Mutating a nanobody against a Micromonospora MBL fold metallo-hydrolase

Target sequence: MRFHHLAGRVWLCPGDPDPEAVQAGVAVVADERGSVMIDAGQSPAHARDIQAALSAAGLPRPRWLVYTHHHWDHVWGACAWPGVEIVGHETAVPLLRAEATRPWSHRYLDEQVRANPRLGPSFRARTRAVHSWEDFAILPPTRAEPMTLEQARSAVEAA

Starting nanobody, numbered sequentially along the chain: QVQLVESGGGVVQAGGSLRLSCAASGSNFKLQIMAWYRQAPGNVRRLVAAIDTETGDTNYEDSVRGRFTISRDNAENTVSLQMNSLKPEDTAIYYCNVLYYDSDEKLYRQSWGQGTQVTVSS

Co-folded model of the target and the binder:
Amino acid sequence: MRFHHLAGRVWLCPGDPDPEAVQAGVAVVADERGSVMIDAGQSPAHARDIQAALSAAGLPRPRWLVYTHHHWDHVWGACAWPGVEIVGHETAVPLLRAEATRPWSHRYLDEQVRANPRLGPSFRARTRAVHSWEDFAILPPTRAEPMTLEQARSAVEAA
Amino acid sequence: QVQLVESGGGVVQAGGSLRLSCAASGSNFKLQIMAWYRQAPGNVRRLVAAIDTETGDTNYEDSVRGRFTISRDNAENTVSLQMNSLKPEDTAIYYCNVLYYDSDEKLYRQSWGQGTQVTVSS
Repeated sequence: MRFHHLAGRVWLCPGDPDPEAVQAGVAVVADERGSVMIDAGQSPAHARDIQAALSAAGLPRPRWLVYTHHHWDHVWGACAWPGVEIVGHETAVPLLRAEATRPWSHRYLDEQVRANPRLGPSFRARTRAVHSWEDFAILPPTRAEPMTLEQARSAVEAA
Repeated sequence: QVQLVESGGGVVQAGGSLRLSCAASGSNFKLQIMAWYRQAPGNVRRLVAAIDTETGDTNYEDSVRGRFTISRDNAENTVSLQMNSLKPEDTAIYYCNVLYYDSDEKLYRQSWGQGTQVTVSS
């Protein structure tokens, strides 16, 4: 996977085009002062691949992650990003805290799909994406904003 | 950084009970999630139970639901695991884990205890 220069200070790392992979792209906004990562990747493994792609592109390591959404495929990679503050909408905090107490594992994913087959597409993608649960954690925003993503990004850039 | 001290492990016969305890210590931190994991020989470490230290919400692996109870004492930064109706398959090293917010660094961190052995004989 690679970062492609999109425009100005913005670089894009496309996700997997297979819709069953449920792997959204991520973006970075970078300059000589540092970088801001937009979304965290779907898993620790995906986040590590993104970090390798950042290094290969000569892009600086981020100090901030901004969550655009609270869904797993945007946030589950956060625990693999060293030294970052996490910004997101205030409503993401209670949602991610509730998810953080669940006993995530491949066995748990299978049990949940058996109890509710409608979870199948999402939970199969999670099973494919997460190779190990030993270092896995769901991280709520460290700075929770009541405002839109655009407003939150502006506040982080002003700091 | 947060340090964890587990206690309460031991040897017990099937059908018996044990209570594990884990105390968190450190400076300038705010606990978020405390959890118990276990690792049987030849297996990966797996989550057993977790508690949100602010809301009190709990979750359990299905194999222990109804037998194990996780509880908290926020004044002492302590979490406990009451294990009832123990079975030989519960034999494992039990590890305390905490996800906490480091107020100085403004980052989430995890800490692990050193583990405590639980052995359930038939």

Every structure and effect on binding described here was computed, not measured.

Trial 1. In I33R/D52A, the nanobody's CDR1 gave up an isoleucine packed against target A100, and its CDR2 an aspartate salt-bridged to target R97. The predicted interaction was greatly weakened, with no reliable pose. Removing an acid while adding a base probably suited the positively charged R97 poorly.

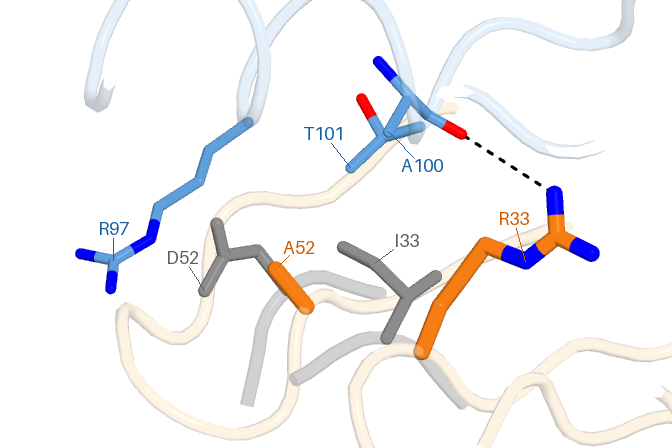
I33R/D52A near target R97, A100 and T101, with old side chains gray, new ones orange and target residues blue. The close-ups each come from a single predicted structure, whose polar contacts are dashed; some don't hold up in repeat predictions, and the text doesn't count them.

Trial 2. I33L/K106R changed the same isoleucine and a CDR3 lysine resting against target E85. Per the model, affinity probably fell sharply. No convincing complex emerged, so contacts could not explain why such conservative changes cost so much.

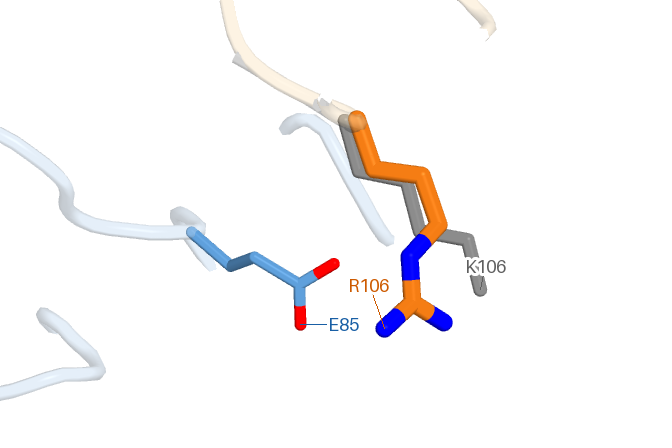
K106R, overlaid on the baseline pose, beside target E85.

Trial 3. D52N/L107E neutralized the aspartate paired with target R97 and charged a CDR3 leucine lying against target G83. Afterward, expected affinity was much lower, and the placement was uncertain. Asparagine cannot form a salt bridge and glutamate is costly to bury, so either may have contributed.

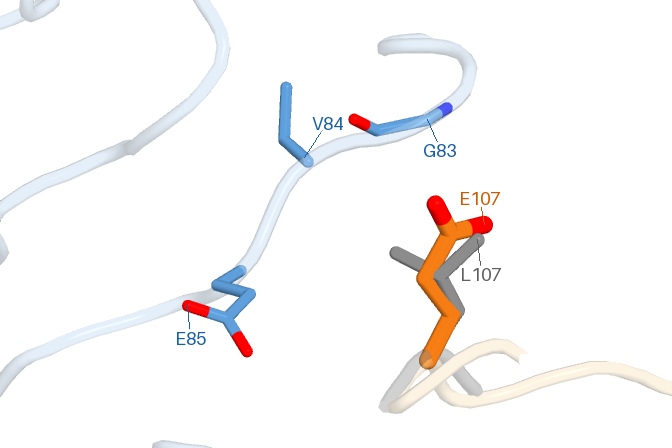
L107E, overlaid on the baseline pose, near target G83, V84 and E85.

Trial 4. A50Y/Y101A enlarged a CDR2 alanine touching target T101 and trimmed a CDR3 tyrosine packed on target T142. The modelled interaction was severely weakened, leaving no trustworthy pose. The new ring may have crowded the target loop, while the new alanine probably left a gap.

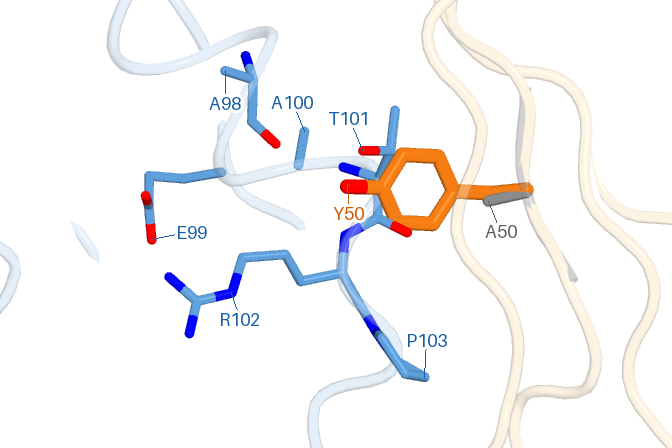
A50Y, overlaid on the baseline pose, alongside target A98 through P103.

Trial 5. Q32F/Y108F replaced a CDR1 glutamine hydrogen-bonded to target R97 and a CDR3 tyrosine covering target L139, P140 and T142. The model suggested a large drop in affinity. F32 packed on target R97, A100 and P140 without the hydrogen bonds, F108 kept the tyrosine's packing, and nanobody L99 reached target A137. Extra nonpolar contact apparently could not make up for the lost polar groups.

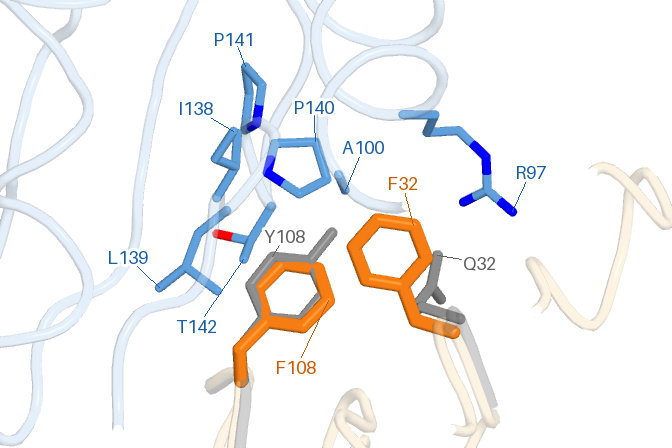
Q32F/Y108F among target R97, A100 and I138 through T142.

Trial 6. D57I/K106R altered a CDR2 aspartate that only grazed target T101, and the lysine against target E85. Predicted affinity was higher, and this became the baseline. I57 still hardly met the target, whereas R106 formed a salt bridge with E85, despite lying near the like charge of target R143. That pairing or the removal of the acid at 57 may have helped. The shared K106R also cast suspicion on I33L in trial 2.

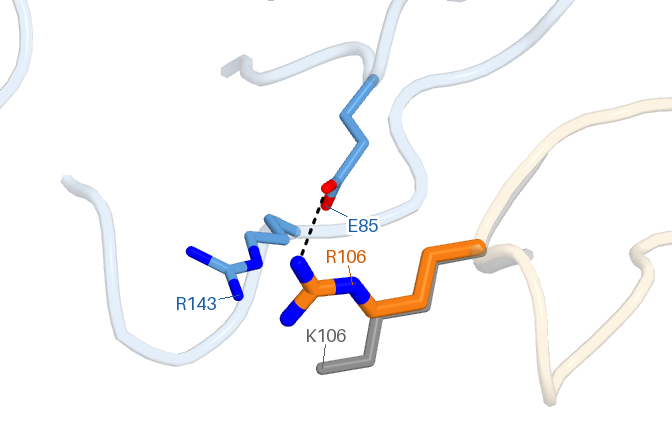
K106R with target E85 and R143.

Trial 7. I33V/Y108R shortened the isoleucine on target A100 and replaced the tyrosine, which in this baseline packed on target I86, L139, P140 and T142 and hydrogen-bonded to the P140 backbone. The computed interaction was far weaker, with no dependable pose. Arginine seemed a poor substitute for a ring on this largely nonpolar patch, though valine may also have loosened the fit.

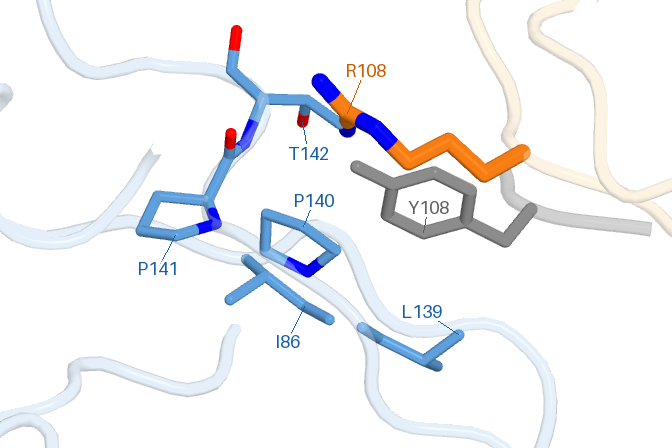
Y108R, overlaid on the baseline pose, near target I86 and L139 through T142.

Trial 8. Q32E/I57V changed the glutamine, now packed against target R97 and P140, and the isoleucine skimming target T101. According to the model, affinity probably dropped steeply. No pose was credible enough to explain it. Glutamate might have been expected to suit R97, but its charge may have been unwelcome beside the proline.

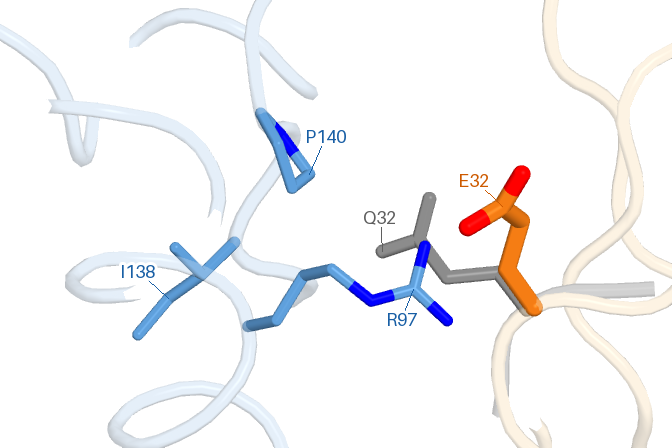
Q32E, overlaid on the baseline pose, near target R97, I138 and P140.

Trial 9. Q32Y/L107V changed that glutamine again, along with the leucine on target G83 and V84. Expected affinity rose, and both mutations joined the baseline. V107 kept the leucine's contacts, while Y32 packed on target R97 and P140 and added a hydrogen bond to the backbone of target I138. A ring with a hydroxyl to donate plausibly fitted better than phenylalanine or glutamate, although no trial isolated this position.

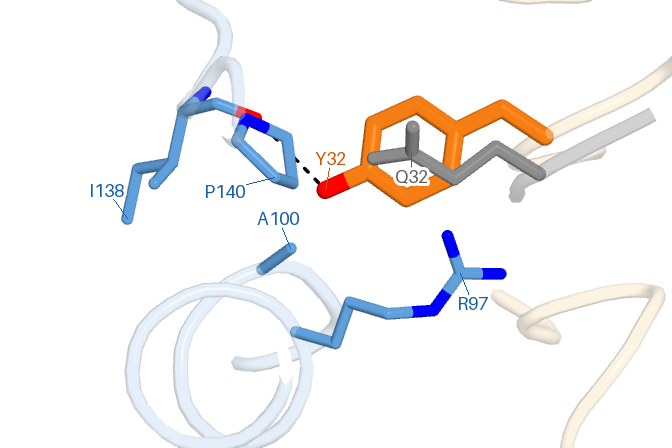
Q32Y with target R97, A100, I138 and P140.

Trial 10. Y101G/R106I removed the ring on target T142 and replaced the arginine, which in this baseline packed on target E85 without the salt bridge. The predicted interaction was much weaker, and the nanobody could not be placed reliably. Glycine probably sacrificed packing and loosened CDR3, while isoleucine offered E85 no complementary charge.

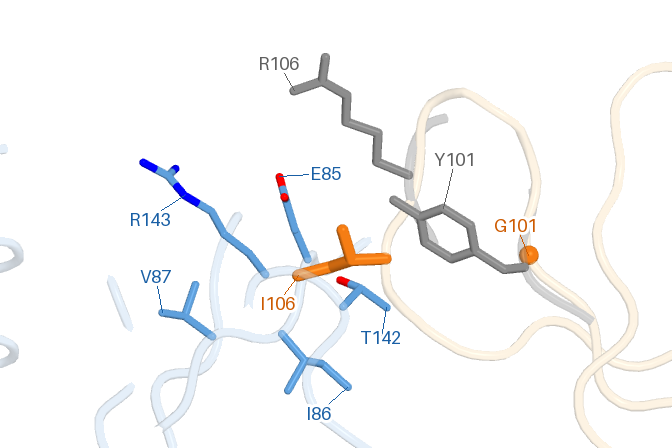
Y101G/R106I, overlaid on the baseline pose, near target E85, I86, V87, T142 and R143.

Trial 11. I33M/D52Y revisited the isoleucine on target A100 and the aspartate bridging to target R97. The model pointed to a heavy loss of affinity and gave no clear pose. Alanine, asparagine and tyrosine at 52 had all accompanied large losses, suggesting that the charge mattered, though each came with another mutation.

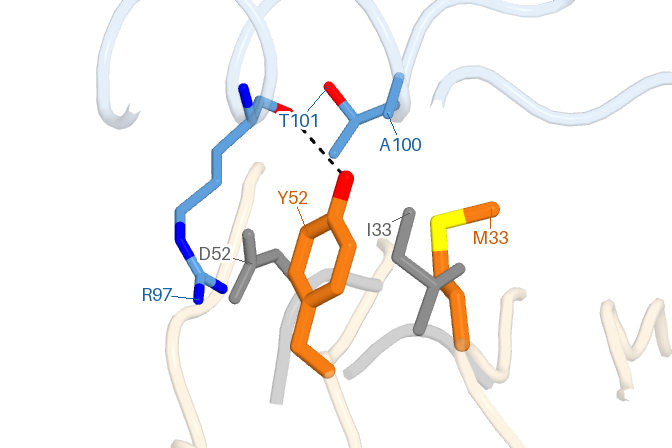
I33M/D52Y near target R97, A100 and T101.

Trial 12. I33L/Q110K changed that isoleucine and a CDR3 glutamine hydrogen-bonded to the backbone of target D135. Predicted affinity was lower. L33 shifted from target A100 to T101, K110 only brushed target E134, D135 and F136, and nanobody L99 lost contact with target A137. Lysine apparently gave up a well-placed hydrogen bond without finding an acidic partner.

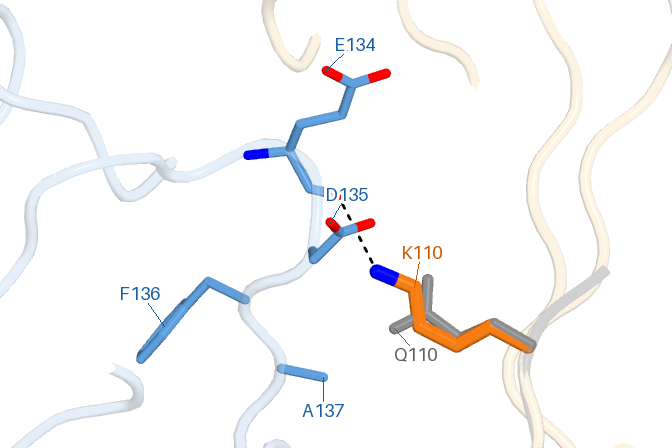
Q110K beside target E134 through A137.

Trial 13. I33L/L99R paired the same CDR1 mutation with replacement of the CDR3 leucine on target A137 and L139. The modelled interaction was greatly weakened. L33 touched target A100 and T101, but R99 kept only A137. Nanobody Y32 lost its packing on target R97 and its bond to I138, and nanobody E61 lost its salt bridge to target R107. A charge on this nonpolar patch may have displaced the wider interface.

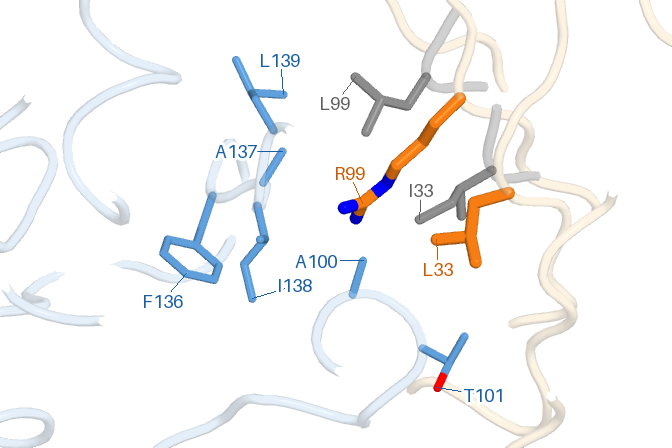
I33L/L99R near target A100, T101 and F136 through L139.

Trial 14. L99R/Q110K replaced both the leucine on target A137 and L139 and the glutamine bonded to target D135. Per the model, affinity probably declined sharply. R99 touched A137 and hydrogen-bonded to the D135 backbone, and K110 formed a salt bridge with D135. However, the packing on L139 from position 99 disappeared again, and nanobody A50 left target T101. The new polar contacts seemingly did not repay those losses.

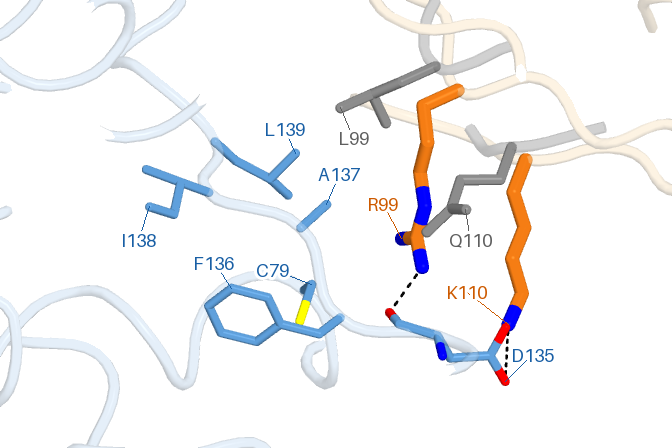
L99R/Q110K near target C79 and D135 through L139.

Trial 15. I57L/Q110K changed the isoleucine grazing target T101 and the glutamine bonded to target D135. Expected affinity was much lower. L57 packed on target A98, K110 hydrogen-bonded to the backbones of target E134 and F136, and nanobody I33 lost target A100. Lysine had taken different partners in each variant, perhaps because none held the pose as glutamine did.

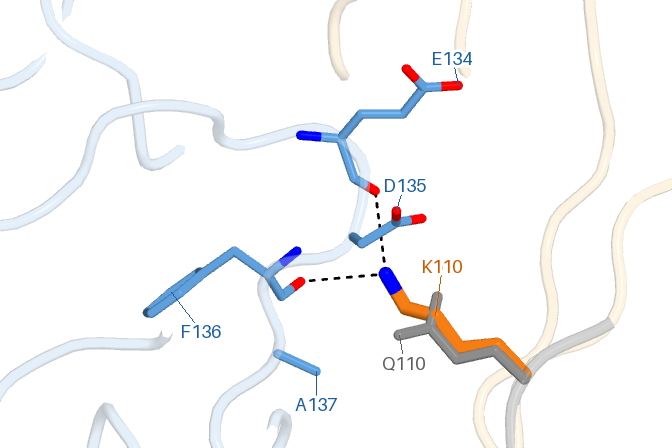
Q110K with target E134 through A137.

The best design came from trial 9 and carried Q32Y/D57I/K106R/L107V. Its interface was confidently modelled, and it was predicted to bind far better than the start.

Final sequence: QVQLVESGGGVVQAGGSLRLSCAASGSNFKLYIMAWYRQAPGNVRRLVAAIDTETGITNYEDSVRGRFTISRDNAENTVSLQMNSLKPEDTAIYYCNVLYYDSDERVYRQSWGQGTQVTVSS

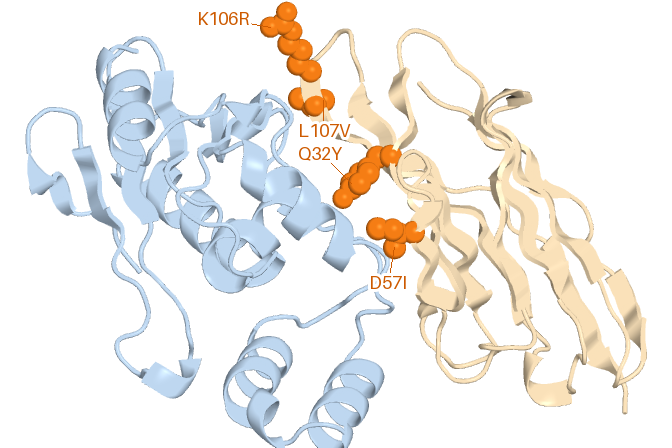
The final complex, with the target pale blue, the nanobody pale orange and side chains that differ from the start as orange spheres.

Because mutations always came in pairs, preferences at single positions remained inferences. Around the target's R97 and A100 helix, the predictions favored acids at nanobody 52 and 54, isoleucine at 33, and a tyrosine at 32 reaching the target's I138 backbone. Next to it, a small A50 and hydrogen-bonding N59 met target T101, and nanobody E61 paired with target R107.

Along the target loop from D135 to T142, they favored leucine at nanobody 99, tyrosines at 101 and 108, and glutamine at 110. Arginine at 106 suited target E85, and valine at 107 suited target G83 and V84. Isoleucine was retained at 57, though its slight contact did not explain why. The predictions argued against neutralizing D52, replacing I33, stripping the CDR3 rings, or putting positive charge at 99, 108 or 110, even where acidic target residues lay close by.